The target is an integron gene cassette protein from Gammaproteobacteria, or possibly one domain of it.

Target sequence: MSISLFLEVEVGSSFEAVLQALDSIQVAYSDDLDKLQGYLPASNTGFGFRIVEPSEAVVAEGLEAEWRMGLLGSFHFRASGFECAWEEICRFIKRYAAVCESRFVLSFQFESIYAARFEQDLIFPDPAAP

The site centers on a helical stretch from F82 to R95, with acidic E83 and E87, aromatic F82 and W86, and basic R91, K94 and R95. Nearby lie Y114 on a strand and the loop from F124 to P127. The binder is a nanobody that approaches mainly through its CDR2 and CDR3 loops.

Starting nanobody: EVQLLESGGGLVQPGGSLRLSCAASGRTVSSLGMAWFRQAPGKERELVSEIWSSGSIYYADSVKGRFTISRDNSKNTLYLQMNSLKPEDTAVYYCNAEDFSGFRVTDYWGQGTLVTVSS

A model of the two together, with the target as the first chain:
Amino acid sequence: MSISLFLEVEVGSSFEAVLQALDSIQVAYSDDLDKLQGYLPASNTGFGFRIVEPSEAVVAEGLEAEWRMGLLGSFHFRASGFECAWEEICRFIKRYAAVCESRFVLSFQFESIYAARFEQDLIFPDPAAP
Amino acid sequence: EVQLLESGGGLVQPGGSLRLSCAASGRTVSSLGMAWFRQAPGKERELVSEIWSSGSIYYADSVKGRFTISRDNSKNTLYLQMNSLKPEDTAVYYCNAEDFSGFRVTDYWGQGTLVTVSS
């Protein structure tokens, strides 16, 4: 069984910060014109990023974002590897949040929010909390 | 719940060595992301080194080649071996653990242990 997480990032964002974050955790990638893709090495999580133009409304459920999405990331992994994948994805998210100020939301298939920056702070919502 | 207890800090002369320990309880250190942070007076807390649950290790540029992070699963303890200490290494050193189970990120912090490097 495969799981997909989607990272919706505020319009005006570029691959530069994504590349910096990937480099800081020593992750290899293929950069081919309009997409950036690769695998996180410990979990073998597949990832991809693309610029979204024209910008789109943020899709994640329950979020009424004031900002529009202009960069879309995706992470794909097997459910049996969830914990290793989640750690690697979180390491990327933390590094990404440190190198840019873009707002973003990471969600399970555009539904439940698993990480976000709505204003200034990176948050990891508690599944049991409102 | 994870509890972390640092020890091993103290006063040491430049060029000296110290080994910091962080005893963990509640969870095995191998199931957690573990790290050492430090905070010098008047400065922001900075990452010194981390070891991921996968075994991946990171060192800040300022400590590469001098500091070594390790864990001992039988003692459930994280270590930081600090060699060739410099006055700029003076700080309170904190043990950090991160639990990634259940699509959560829960941080746990120790109380800190003071390292002073001075003549």

Numbering runs sequentially along each chain, not by an antibody scheme. All structures and binding effects here are computed rather than measured. Every change is in the binder, and each trial is built on and compared with the best design so far.

## Trial 1: G33A and E50I

G33 in CDR1 only grazes the target's E87 and R91, while E50 in CDR2 forms salt bridges with R91 and R95. Together, G33A and E50I are predicted to destabilize the complex greatly. No reliable pose emerges. Isoleucine cannot pair with arginine, a plausible cause, though alanine's added methyl group may also matter.

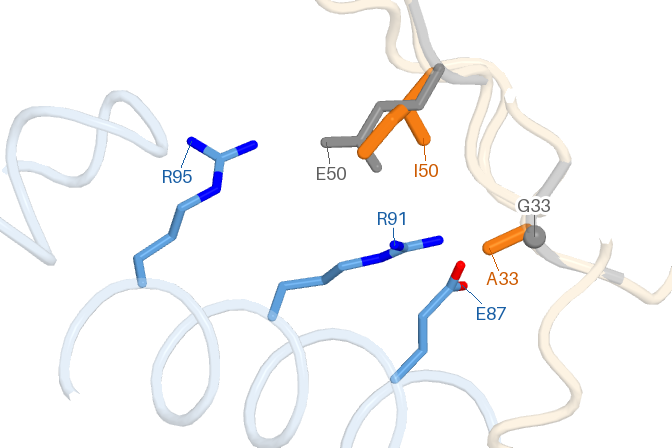
E50I and G33A laid onto the earlier pose near target E87, R91 and R95, with old side chains gray, new ones orange and target residues blue. In every panel, a dashed line is a polar contact in that particular model; the description keeps to bonds found in a majority of the models.

## Trial 2: E50R and S53P

E50R reverses the charge facing target R91 and R95. S53P replaces a CDR2 serine that hydrogen-bonds to target E87 through both backbone and side chain. The pair is predicted to destabilize the complex severely, leaving the pose uncertain. Arginine probably repels the target's arginines, and proline has neither a hydroxyl nor a backbone NH to donate.

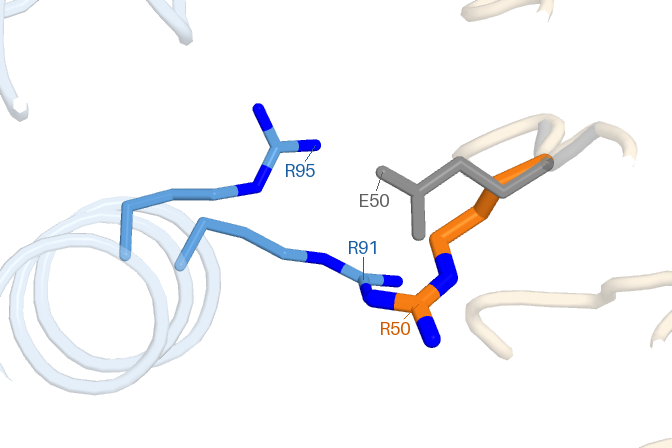
E50R laid onto the earlier pose beside target R91 and R95.

## Trial 3: E98V and F100V

In CDR3, E98 forms salt bridges with target R91 and K94, and F100 rests against W86, E87, C90 and R91. With valine at both positions, the prediction is a much less stable complex, without a dependable pose. A charge and a broad aromatic surface disappear together, so either loss could be responsible.

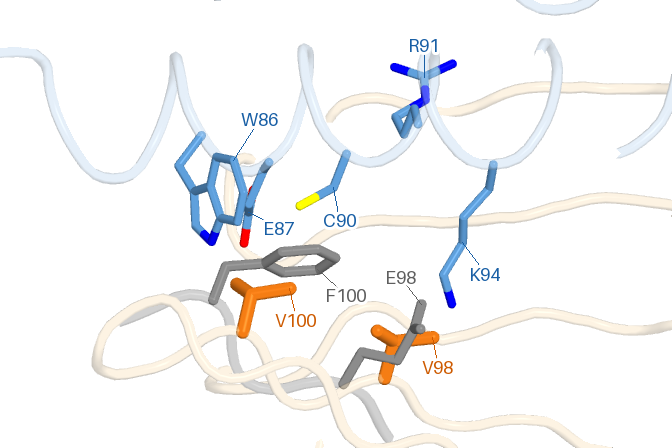
E98V and F100V with target W86, E87, C90, R91 and K94.

## Trial 4: S101F and G102I

These small CDR3 residues make little contact: S101 brushes target F82 and E83, and G102 brushes F82. Enlarging both is predicted to destabilize the complex sharply. The binder cannot be placed with confidence. Light contact need not mean spare room, and the bulky replacements may crowd the helix or distort the loop.

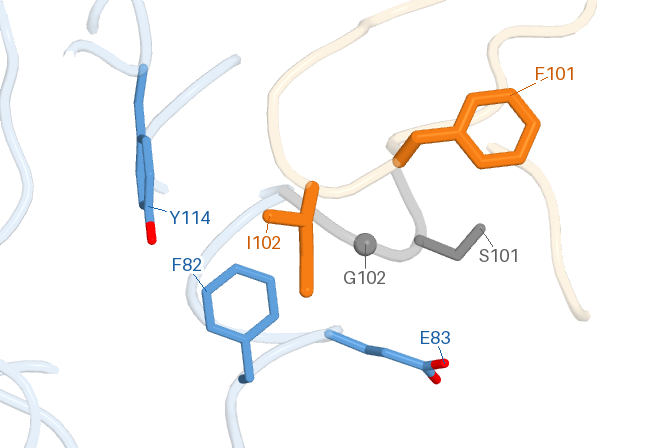
S101F and G102I with target F82, E83 and Y114.

## Trial 5: W52D, S101L and G102I

W52 in CDR2 lies against target I25, E87 and R91, while S101 and G102 sit at the edge of F82. A large destabilization is predicted for the three changes, again with no trustworthy pose. Aspartate gives up tryptophan's packing surface and brings negative charge near E87, but the bulkier CDR3 could equally be the cause.

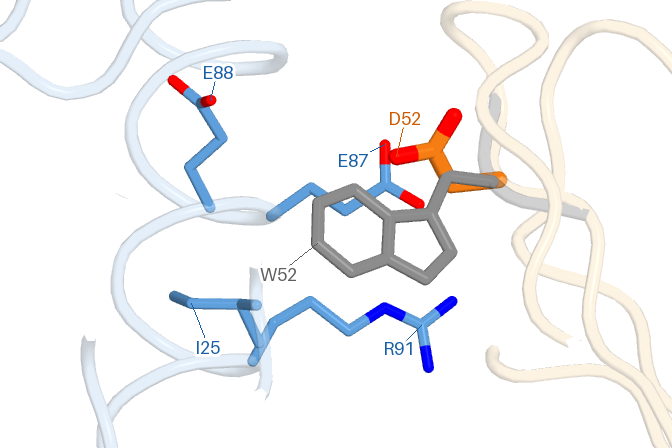
W52D laid onto the earlier pose among target I25, E87, E88 and R91.

## Trial 6: F103P and D107V

In CDR3, F103 packs against the target's aromatic F77, F82, W86 and Y114, whereas D107 has no lasting contact. The two changes are predicted to stabilize the complex, and both are carried forward.

P103 touches F82, Y114 and P127. The backbones of binder residues 102 and 103 now hydrogen-bond to W86, replacing a bond from R104, which packs against target D126. Proline may settle the loop into this arrangement, although V107, still without steady contact, could contribute indirectly.

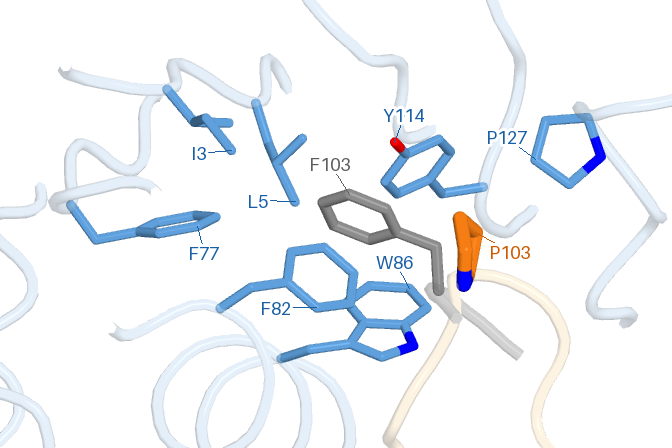
F103P with surrounding target residues, including F77, F82, W86, Y114 and P127.

## Trial 7: Y58L and G102K

Y58 in CDR2 scarcely reaches target R95, and G102 bonds to W86 through its backbone. This pair is predicted to stabilize the complex further and joins the best design so far. L58 packs against target I25 and Q26, while K102 preserves the backbone bond. The new packing may explain the gain, but neither change is tested alone.

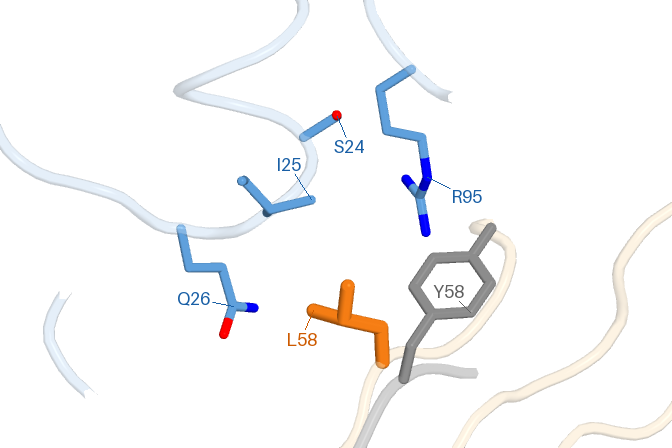
Y58L with target S24, I25, Q26 and R95.

## Trial 8: S54Y and R104K

S54 in CDR2 lightly touches target A42, C84 and E87, and R104 lies against D126. Predicted stability is essentially unchanged, so the changes are not kept. Y54 packs against A42, C84, E87 and E88, and K104 maintains the D126 contact. Binder W52 loses its packing with E87, which may offset what tyrosine adds.

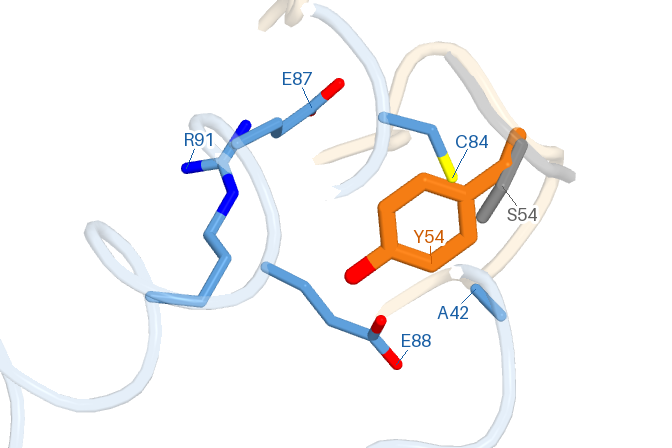
S54Y with target A42, C84, E87, E88 and R91.

## Trial 9: L58D and K102Q

L58 contacts target I25 and Q26, and K102 makes the backbone bond to W86. The replacements are predicted to leave the complex about as stable as before and are set aside.

Q102 retains the bond. D58 forms salt bridges with target R91 and R95, and binder S56 hydrogen-bonds to R91. However, the binder's E50 and E98 lose their bridges to R91, its W52 leaves I25, and its D99 approaches the like-charged target E83. The gains and losses seem to cancel.

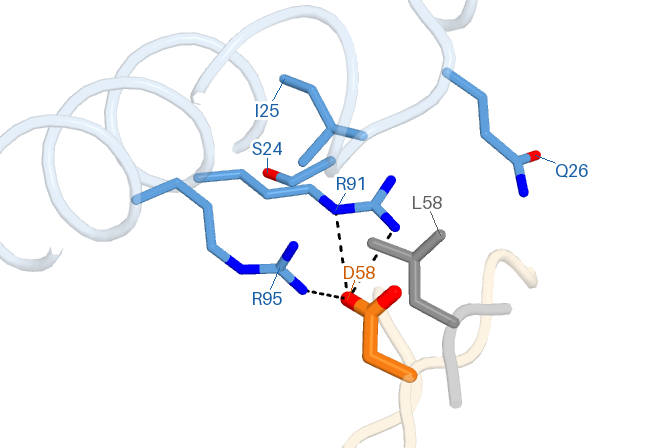
L58D with target S24, I25, Q26, R91 and R95.

## Trial 10: E50D, S53K and I57H

In CDR2, E50 pairs with target R91 and R95, S53 bonds twice to E87, and I57 makes no steady contact. This combination is predicted to destabilize the complex.

The shorter D50 keeps only R91. K53 touches target E83 but retains just the backbone bond to E87, and H57 stays out of contact. Binder F100 also loses R91, S101 loses E83, and D99 nears E83. Keeping an acid at 50 may not suffice when the surrounding polar contacts are disturbed.

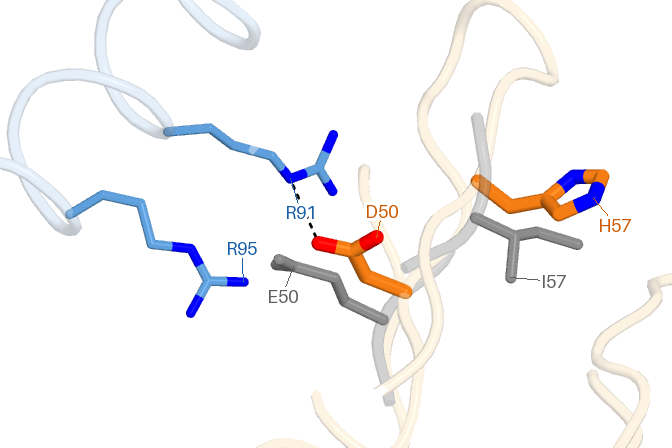
E50D and I57H with target R91 and R95.

## Trial 11: S53A and S101A

Two hydroxyls are removed, from S53, which bonds to target E87, and from S101, which now packs against E83. Small as they are, the changes are predicted to destabilize the complex greatly.

A53 keeps only its backbone bond, and A101 merely skims F82 and E83. Binder P103 loses its bond to W86, while S54 and R104 gain backbone bonds to E87 and W86, respectively. Serine hydroxyls probably suit this acidic surface, though their separate contributions are unknown.

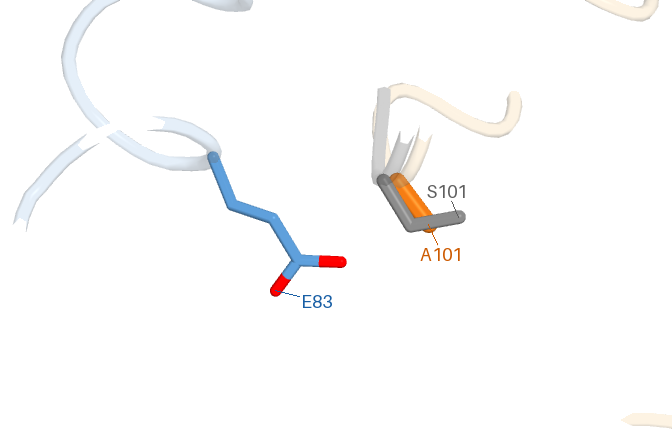
S101A beside target E83.

## Trial 12: F100V, S101G and R104S

F100 covers target W86, E87, C90 and R91, S101 meets E83, and R104 meets D126. Shrinking all three is predicted to make the complex far less stable, and no convincing pose remains. CDR3 probably loses too much contact surface. Both trials containing F100V fare badly, but neither isolates it.

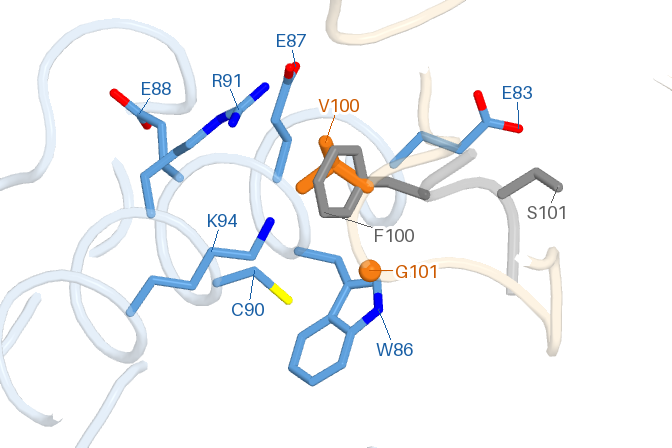
F100V and S101G laid onto the earlier pose near target E83, W86, E87, C90 and R91.

## Trial 13: K102S and P103F

Both original residues bond to target W86 through the backbone, and P103 also contacts F82, Y114 and P127. The changes make little difference to predicted stability and are not adopted.

Both backbone bonds survive, and F103 packs against L5, F82, W86 and Y114. Binder R104 gains contact with P127, while V105 loses F124. In this setting, proline appears unnecessary for the bonds to W86.

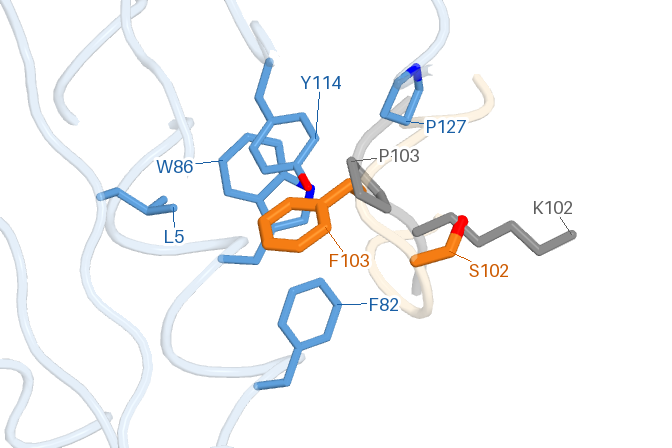
K102S and P103F with target L5, F82, W86, Y114 and P127.

## Trial 14: S53K, D99L and K102D

S53 bonds to target E87, D99 in CDR3 has no steady partner, and K102 bonds to W86. These changes are predicted to destabilize the complex strongly, leaving its geometry unresolved. Losing the serine hydroxyl may contribute, as may placing aspartate near the acidic end of the helix.

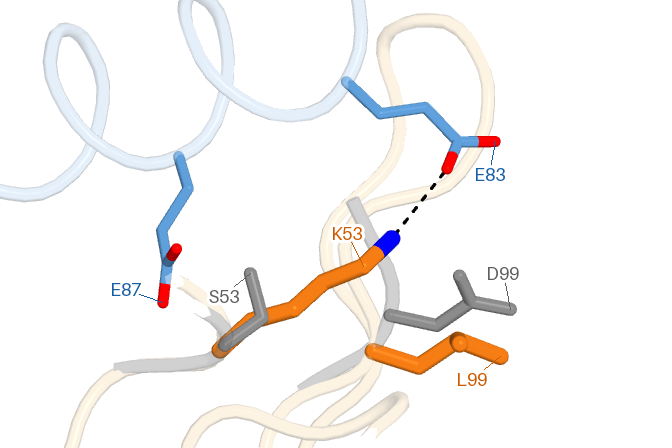
S53K and D99L with target E83 and E87.

## Trial 15: S54Y, L58D and R104K

S54 grazes target A42, C84 and E87, L58 rests on I25 and Q26, and R104 rests on D126. The three changes, drawn from trials 8 and 9, are together predicted to stabilize the complex and are carried forward.

Y54 packs against A42, E87 and E88, D58 forms salt bridges with R91 and R95, and K104 holds the D126 contact. The losses from trial 9 recur, as does binder D99's approach to E83. Unlike in trial 8, though, W52 stays against E87. Tyrosine and aspartate may complement each other across CDR2, although the contacts do not fully explain the gain.

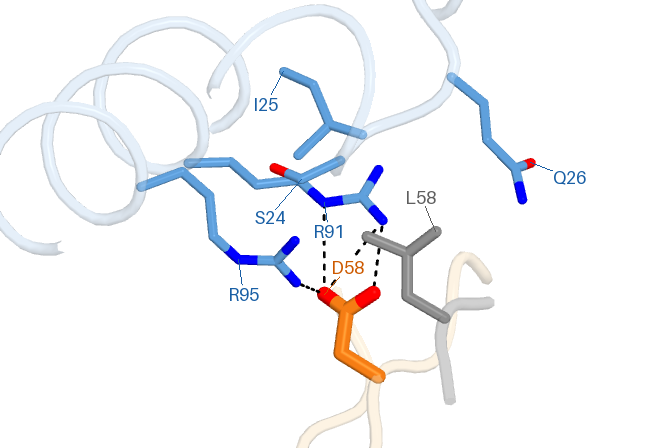
L58D with target S24, I25, Q26, R91 and R95.

## Trial 16: D58L and P103V

D58 pairs with target R91 and R95, while P103 contacts F82, Y114 and P127 and bonds to W86. Replacing both is predicted to destabilize the complex, so neither change is kept.

V103 preserves proline's contacts, but L58 only brushes S24, Q26 and R95. Binder E50 and E98 regain R91, W52 trades E87 for I25, and V105 loses F124. Losing the aspartate's salt bridges is a plausible cause, though valine may also alter the loop.

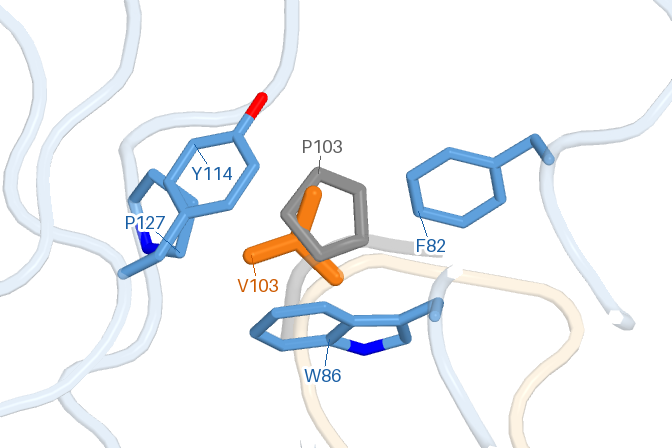
P103V with target F82, W86, Y114 and P127.

## What the predictions favor

The best design overall comes from trial 15, carrying S54Y, Y58D, G102K, F103P, R104K and D107V. Its complex is predicted to be far more stable than the starting one, with a confidently modelled interface.

Final nanobody: EVQLLESGGGLVQPGGSLRLSCAASGRTVSSLGMAWFRQAPGKERELVSEIWSYGSIDYADSVKGRFTISRDNSKNTLYLQMNSLKPEDTAVYYCNAEDFSKPKVTVYWGQGTLVTVSS

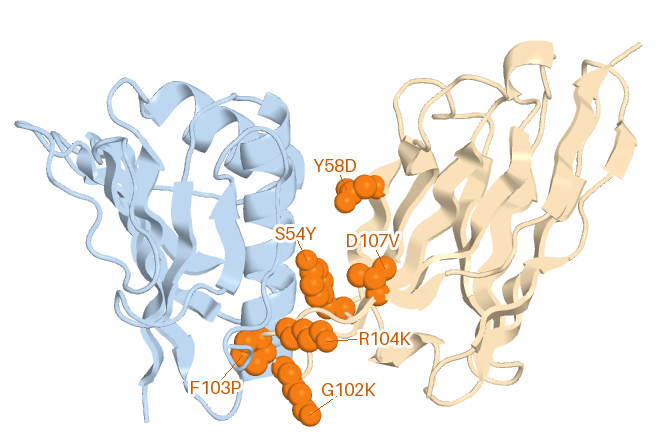
The final complex, with the target pale blue, the binder pale orange and side chains that differ from the start as orange spheres.

The predictions favor acids facing the target's basic patch: binder E50 pairs with R95, D58 with R91 and R95, and E98 with K94. Along the helix, they favor aromatic packing from binder W52, Y54 and F100, with small hydroxyl-bearing serines at 53 and 101 beside target E87 and E83.

Target W86 takes backbone hydrogen bonds from binder positions 102 and 103. Position 102 accommodates glycine, lysine, glutamine or serine in the combinations tried, while 103 suits a nonpolar ring, proline or phenylalanine, against F82 and Y114. Binder K104 and V105 complete the contact at target D126 and F124.

The predictions argue against replacing E50, stripping the acid from 98, shrinking W52 or F100, replacing the serines at 53 and 101, or putting bulky hydrophobic residues at both 101 and 102. Because every trial combines changes, these preferences are inferences about groups of residues, and whether any design really binds remains unknown.